# Reshaping a nanobody against a bacterial DUF4332 protein

The target is a bacterial DUF4332 domain-containing protein: MTVSIGKLRGMNAGLAEKLKKGGITNSDKLLDSAATPVGRKRLAADTGASERDILELANRADLARIKGVAGVFGDLLEHAGVDTVKELATRRPDNLHAKMSEVNDQQKVAGRSPTRAEVESWVAEAKRIGGRLQY

The starting binder is a nanobody (VHH): QVQLVETGGGSVQAGDSLTLSCAASERIDDNYKLGWYRQVPGKEREPVAALLPFDGIANYADSVEGRFTISRDNAKNTMYLRMSSLKPEDTAVYYCAARNLLDRDPRYYYWGQGTQVTVSS

Computed backbone of the complex, before any changes:
């Protein structure tokens, strides 16, 4: 879903202020500007952030479009090696659920592990909407 | 901890193929996310290909999809990037990367030193 830019996972206050001044006030607007390598390079130049930082935030904004993934389960996906909607769409739900449960049991990233049904829903939604980012 | 060494770079003509190798100093199992990145001088590294942990599913940057193939050989503890239909735009230093998902910081990447690929028109 849409997240205000200041509340996007990994955002810092300085960068959020610069993005807001440029009219990027939420995750959807960040995606519009940062979807392509050219757009990310331009945005990095405009804000003084690195292109890598812009890409990481854009990935989180893209993932946030999937219900349930904008919060701590987005962090858990990253800890399980899923950084993008494109990557999420390719995973087998049973294997991803098992991996996320294993990682969370060991590292306690989230207060609970996601259910199999939740992971199935995220993978299905990722396939349906597709990733917004070109790499 | 993990040391990665790329080999196989070189100068080729547009349309040629080239295979890069990345040897790892420690056993790389399916708890690792593996990848290739490339960097043009004066720019930041950009992702090229990833081999996802557990499932071994490959993901590619749009610019190389259909032309490049990432793979691994567990017996040799080596990953590969097979590059075909090379274009001058593929000219870059190529880095292999590995990320141990069971590490204390599972988002940390180990990087190789890089290997140059130059594609002339």
């Amino acid at each position: 879903m849409t997240v205000s830019i200041g509340k996007l996972r990994g955002m810092n206050a300085g960068l959020a202020e610069k993005l807001k001044k440029g009219g990027i006030t939420n995750s959807d607007k960040l995606l519009d500007s940062a979807a392509t390598p050219v757009g990310r390079k331009r945005l990095a130049a405009d804000t003084g952030a690195s292109e890598r930082d812009i890409l990481e935030l854009a990935n989180r904004a893209d993932l946030a479009r999937i219900k349930g993934v904008a919060g701590v389960f987005g962090d858990l996906l990253e800890h399980a090696g899923v950084d993008t909607v494109k990557e999420l769409a390719t995973r087998r739900p049973d294997n991803l659920h098992a991996k996320m449960s294993e990682v969370n049991d060991q590292q306690k990233v989230a207060g609970r592990s996601p259910t199999r049904a939740e992971v199935e829903s995220w993978v299905a939604e990722a396939k349906r909407i597709g990733g917004r980012l070109q790499y | 901890q993990v040391q990665l060494v790329e080999t196989g770079g070189g100068s080729v003509q547009a349309g040629d193929s080239l295979t890069l190798s990345c040897a790892a100093s420690e056993r790389i199992d399916d708890n690792y996310k593996l990848g290739w990145y490339r960097q043009v001088p004066g720019k930041e590294r950009e992702p090229v290909a990833a081999l996802l942990p557990f499932d071994g599913i490959a993901n590619y940057a749009d610019s190389v999809e259909g032309r490049f193939t990432i793979s691994r050989d567990n017996a040799k503890n080596t990953m590969y990037l097979r590059m075909s239909s090379l274009k001058p735009e593929d000219t870059a230093v190529y880095y292999c990367a590995a990320r141990n998902l069971l590490d204390r910081d599972p988002r940390y990447y180990y990087w190789g030193q890089g290997t140059q690929v130059t594609v002339s028109s």

The site spans several target helices and neighboring loops. In the starting complex, binder Lys33 in CDR1 forms salt bridges with target Asp83 and Glu87. CDR2 lies against target Glu87, Thr90, Arg91 and Asn95, while CDR3 covers the target stretch from Glu78 to Gly81. The framework reaches target Glu51, Arg52, Lys86 and Tyr135.

All structures and binding changes here are computed by a model that evaluates predicted interfaces, and none is measured. Each round modifies the best design so far, called the incumbent. Numbering is sequential along each chain and follows no antibody scheme.

## Round 1: Leu52→Gly

Leu52→Gly in CDR2 gives a predicted loss. The leucine rests against target Glu87, whereas glycine makes no lasting contact. Nearby, binder Phe54 and Asp55 lose their packing against target Asn95, which suggests that the leucine also helps position the loop.

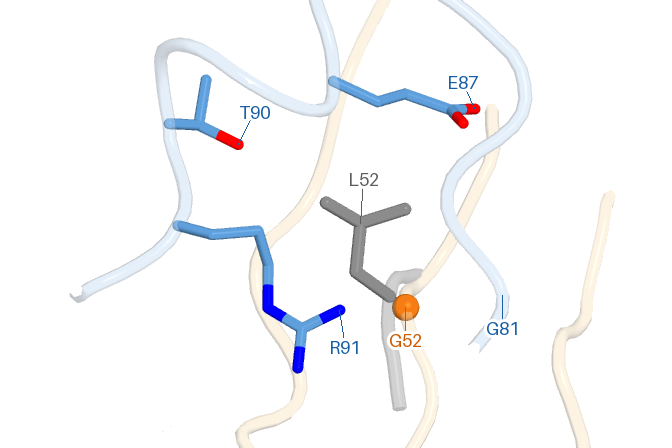
Leu52→Gly near target Glu87, Thr90 and Arg91, with the old side chain gray, the new residue orange and the target blue. The close-ups each come from a single predicted structure, whose polar contacts are dashed; the description keeps to bonds found in a majority of the models.

## Round 2: Tyr108→Lys

Tyr108→Lys in CDR3 leaves predicted binding about the same, so the incumbent stays. Neither side chain engages the target steadily, which probably explains why a positive charge can replace the ring. Binder Phe54 slips away from target Asn95 at no evident cost.

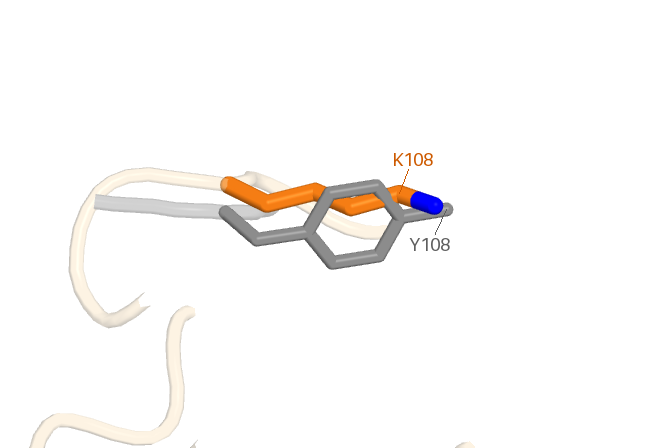
Tyr108→Lys, with no target residue near enough to draw.

## Round 3: Ile57→Tyr

With Ile57→Tyr in CDR2, the result is a predicted loss. Tyrosine keeps the contact with target Thr90 and reaches target Arg92, while binder Arg107 gains a salt bridge to target Glu56. However, the backbone hydrogen bond from binder Pro53 to target Arg91 disappears, as does the contact between binder Phe54 and target Asn95. The larger ring may unsettle its neighbors.

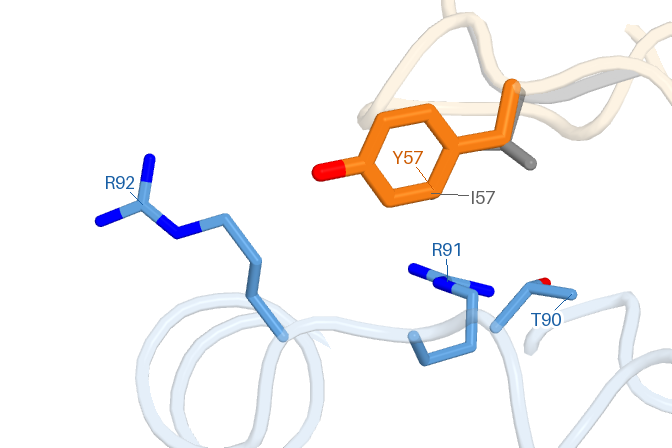
Ile57→Tyr beside target Thr90, Arg91 and Arg92.

## Round 4: Leu102→Gln

Leu102→Gln in CDR3 is predicted to be neutral and is not kept. Leucine only grazes target Gln106 and Gln107, and glutamine brushes target Lys99 and Glu102 just as lightly. Such a peripheral side chain seems to tolerate added polarity.

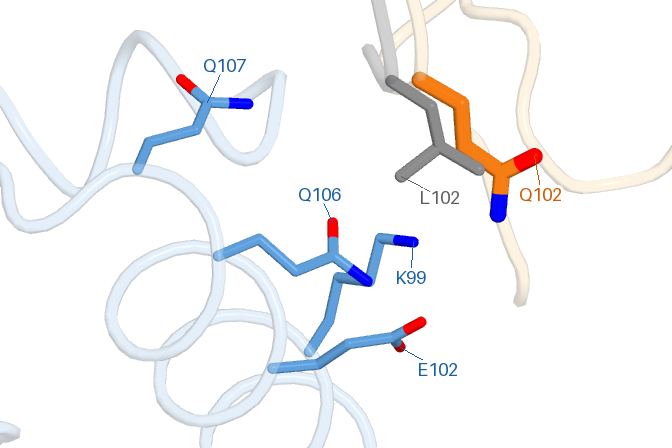
Leu102→Gln among target Lys99, Glu102, Gln106 and Gln107.

## Round 5: Phe54→Leu + Asp103→Ser

Phe54→Leu + Asp103→Ser brings a predicted gain and becomes the incumbent. In CDR2, the smaller leucine lies against target Asn95 as phenylalanine does. In CDR3, aspartate hardly reaches target Gln107, but with serine a backbone hydrogen bond forms there. The new bond or the trimmer hydrophobic group could help, but neither substitution is tested alone.

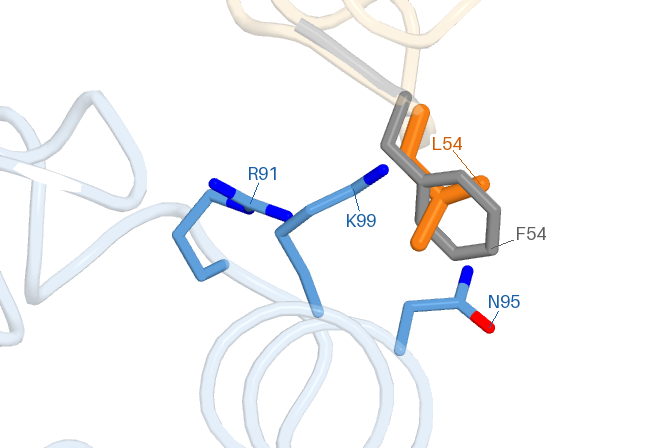
Phe54→Leu near target Arg91, Asn95 and Lys99.

## Round 6: Leu54→Phe + Pro106→Gly

Leu54→Phe + Pro106→Gly produces a predicted loss. The restored phenylalanine meets target Lys99 instead of Asn95. In CDR3, glycine gives up proline's contact with target His79, which binder Arg107 now touches. Removing a side chain and loosening the backbone may be costly, though that effect cannot be separated from the reversion.

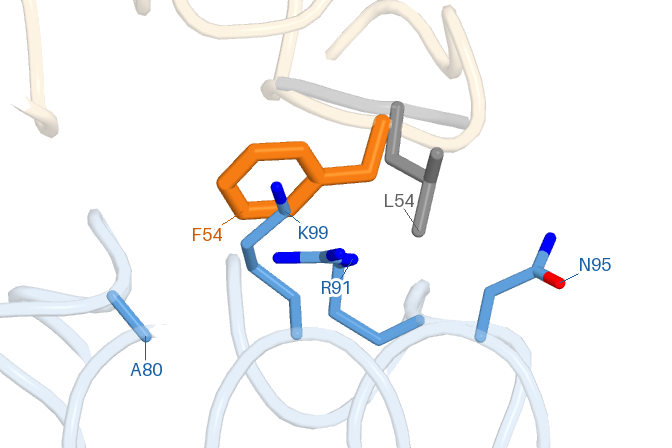
Leu54→Phe near target Ala80, Arg91, Asn95 and Lys99.

## Round 7: Leu52→Glu

For Leu52→Glu, the predicted loss is large. In the incumbent, this leucine sits against target Glu87 and Arg91, which carry opposite charges. Glutamate touches both and forms a salt bridge with the arginine, but also brings its negative charge close to target Glu87. Farther away, binder Glu44 loses hydrogen bonds to the target backbone.

Repulsion plausibly outweighs the new attraction. Together with the glycine result, this suggests that the position needs uncharged bulk.

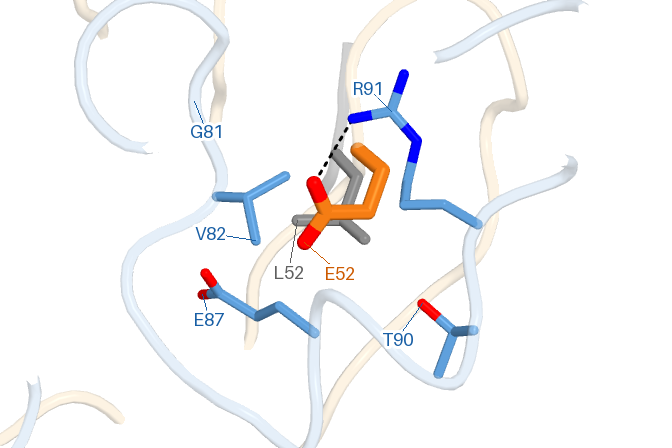
Leu52→Glu beside target Glu87, Thr90 and Arg91.

## Round 8: Leu101→Trp

Leu101→Trp in CDR3 causes a large predicted loss. Leucine nestles against target Ala80 and Gly81, whose small size lets it approach the backbone. Tryptophan may be too bulky for that space, but the model cannot place this variant reliably, so its contacts are unknown.

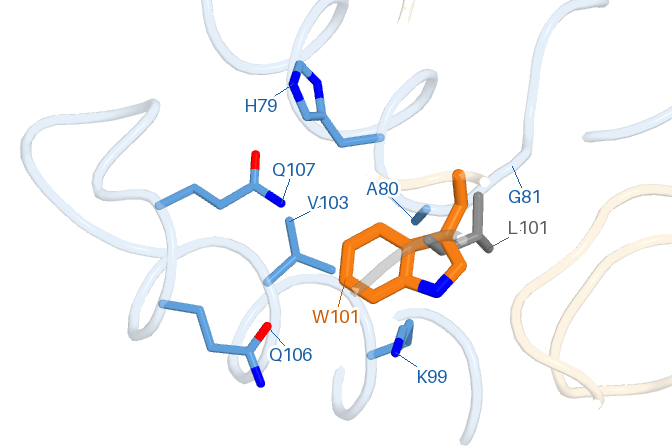
Leu101→Trp near target His79, Ala80, Gly81 and Lys99.

## Round 9: Asp55→Tyr

Asp55→Tyr in CDR2 leads to a large predicted loss. Aspartate forms a salt bridge with target Arg91 and hydrogen bonds with target Asn95 and the backbone of target Arg92. No dependable binding geometry emerges for the variant. A bulky, neutral ring is unlikely to replace a compact carboxylate in this network.

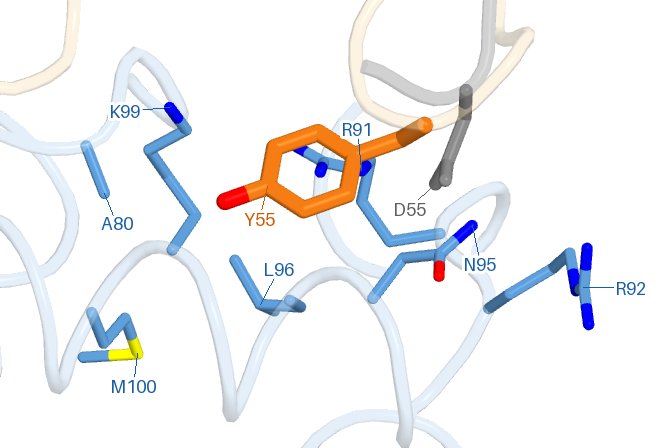
Asp55→Tyr laid onto the earlier design's pose, near target Arg91, Arg92 and Asn95.

## Round 10: Leu101→Ile

Leu101→Ile comes out as a predicted loss. Isoleucine stays against target Ala80 but exchanges target Gly81 for Lys99. The side chains are equal in size and similarly hydrophobic, so shape is the likely cause: isoleucine branches closer to the backbone.

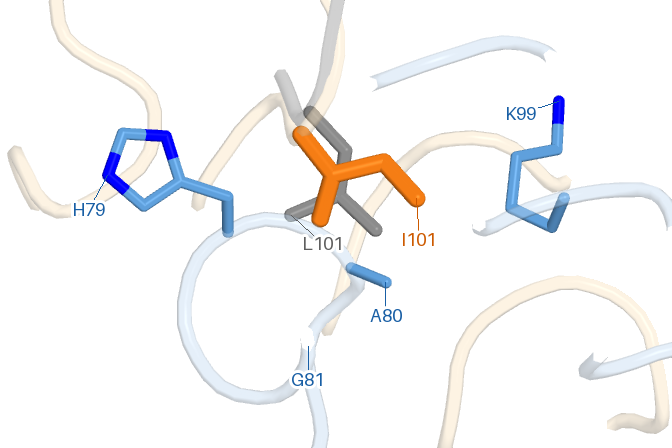
Leu101→Ile beside target His79, Ala80, Gly81 and Lys99.

## Round 11: Pro106→Leu

Pro106→Leu yields a predicted gain and is carried forward. Proline touches target His79, while leucine extends across target Glu78 as well. Even charged residues offer carbon surfaces for packing, and the longer side chain may exploit them.

The wider interface also shifts, which could contribute. Binder Pro53 meets target Gly81, and binder Asp62 trades its salt bridge with target Lys86 for a backbone hydrogen bond with target Tyr135. Binder Arg107 loses its salt bridge to target Glu78 but escapes the like charge of target Arg60.

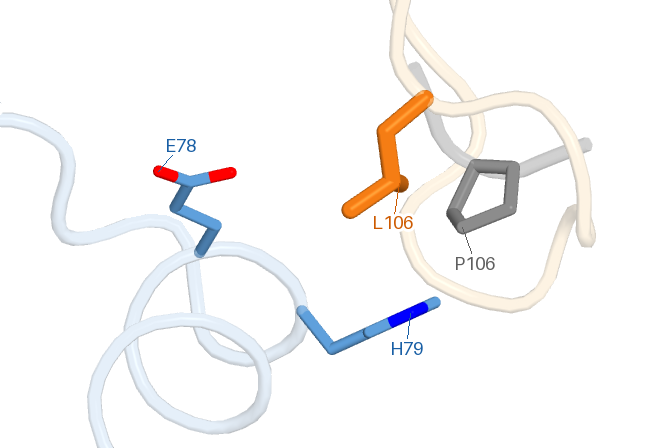
Pro106→Leu beside target Glu78 and His79, with the old binder laid onto the new pose.

## Round 12: Pro53→Val

Pro53→Val in CDR2 delivers a predicted gain, making this variant the incumbent. Proline touches target Gly81, yet valine has no steady partner. Binder Arg107 gains packing against target Glu56, while binder Lys33, Leu52 and Asp55 each lose some. These contacts do not explain the gain, although releasing proline's backbone constraint might let the loop settle differently.

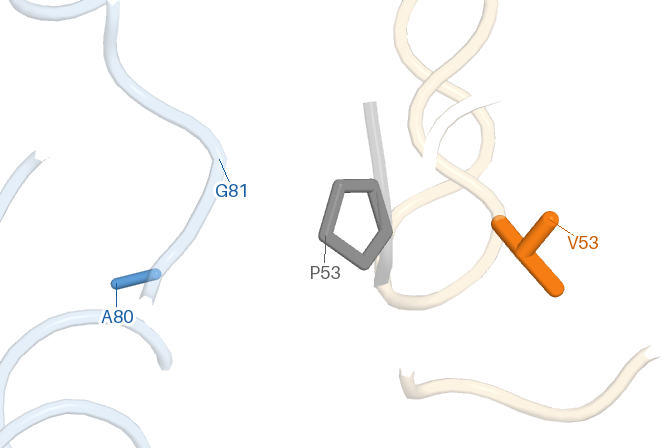
Pro53→Val near target Ala80 and Gly81.

## Round 13: Asp55→Asn + Leu102→Ile

Asp55→Asn + Leu102→Ile results in a large predicted loss. In the incumbent, the aspartate pairs with target Arg91 and the leucine's backbone hydrogen bonds to target Gln107. The variant's placement is too uncertain to read. Asparagine keeps aspartate's shape without its charge, so a lost salt bridge would fit both this result and the tyrosine result at position 55. The isoleucine may also contribute.

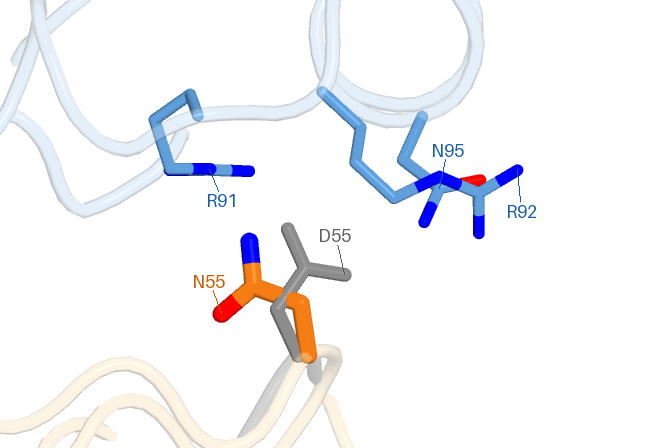
Asp55→Asn laid onto the earlier design's pose, beside target Arg91, Arg92 and Asn95.

## Round 14: Leu101→Tyr

With Leu101→Tyr, a large predicted loss follows. Leucine now lies against target His79 and Gly81, with a backbone hydrogen bond to the histidine. Tyrosine preserves these interactions and also reaches target Ala80 and Lys99. Binder Leu102 gains contact with target Val103, while binder Arg107 loses its packing against target Glu56. The contacts alone do not account for so large a loss, but crowding would fit both tyrosine and tryptophan.

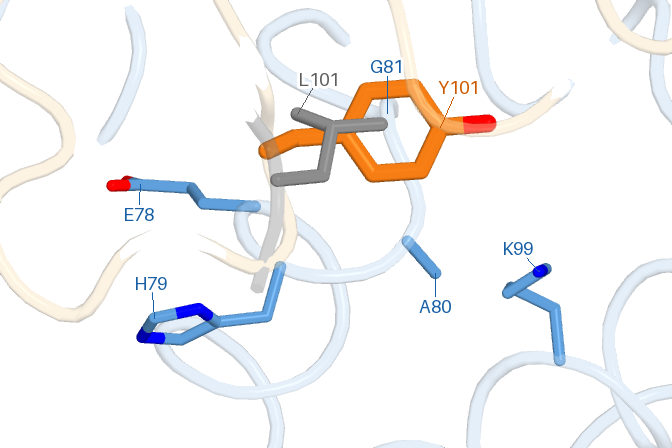
Leu101→Tyr among target His79, Ala80, Gly81 and Lys99.

## Round 15: Leu101→Ser

Leu101→Ser registers a predicted loss. Serine retains the backbone hydrogen bond but no longer covers target His79 and Gly81. Binder Arg107 and Tyr109 also lose packing, and new contacts from binder Lys33, Glu44 and Arg99 apparently do not compensate. A small polar side chain probably leaves this space underfilled.

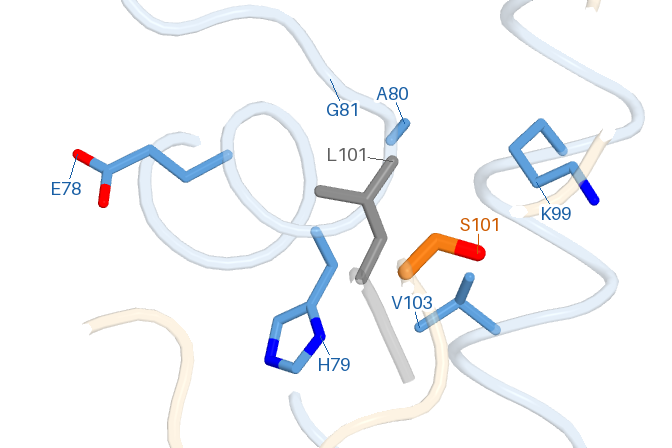
Leu101→Ser near target Glu78, His79, Ala80 and Gly81.

## The resulting design

The best design is the incumbent from round 12: QVQLVETGGGSVQAGDSLTLSCAASERIDDNYKLGWYRQVPGKEREPVAALLVLDGIANYADSVEGRFTISRDNAKNTMYLRMSSLKPEDTAVYYCAARNLLSRDLRYYYWGQGTQVTVSS

It carries Pro53→Val + Phe54→Leu + Asp103→Ser + Pro106→Leu. Its predicted gain over the start is large, and its interface is modelled with confidence.

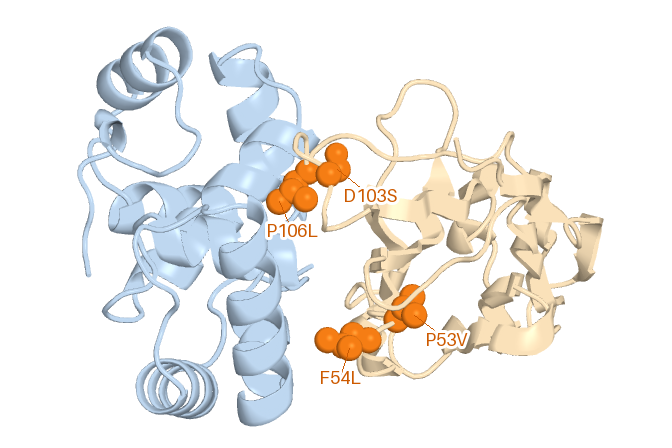
The whole final complex, with the target pale blue, the binder pale orange and the side chains that differ from the start as orange spheres.

## What this target wants from a binder

The predictions favor complementary charges around well-fitted aliphatic side chains. Binder Asp55 pairs with target Arg91, and both variants that remove its charge show large predicted losses. Other salt bridges link binder Lys33 to target Asp83 and Glu87, binder Arg99 to target Asp83, binder Glu65 to target Lys86, and binder Arg107 to target Asp53 and Glu56, although no substitution tests them.

Leucine is favored at binder position 52 against target Arg91, at 101 against target His79 and Gly81, and at 106 across target Glu78 and His79. Valine is preferred to proline at binder position 53. Binder Leu54 and Ser103 are supported as a pair, while binder positions 102 and 108 each tolerate the polar replacement tried.

The predictions argue against glycine or a negative charge at binder position 52, a neutral residue at 55, and tyrosine in place of isoleucine at 57. At binder position 101, they disfavor a smaller or differently branched side chain, and a large aromatic ring most of all.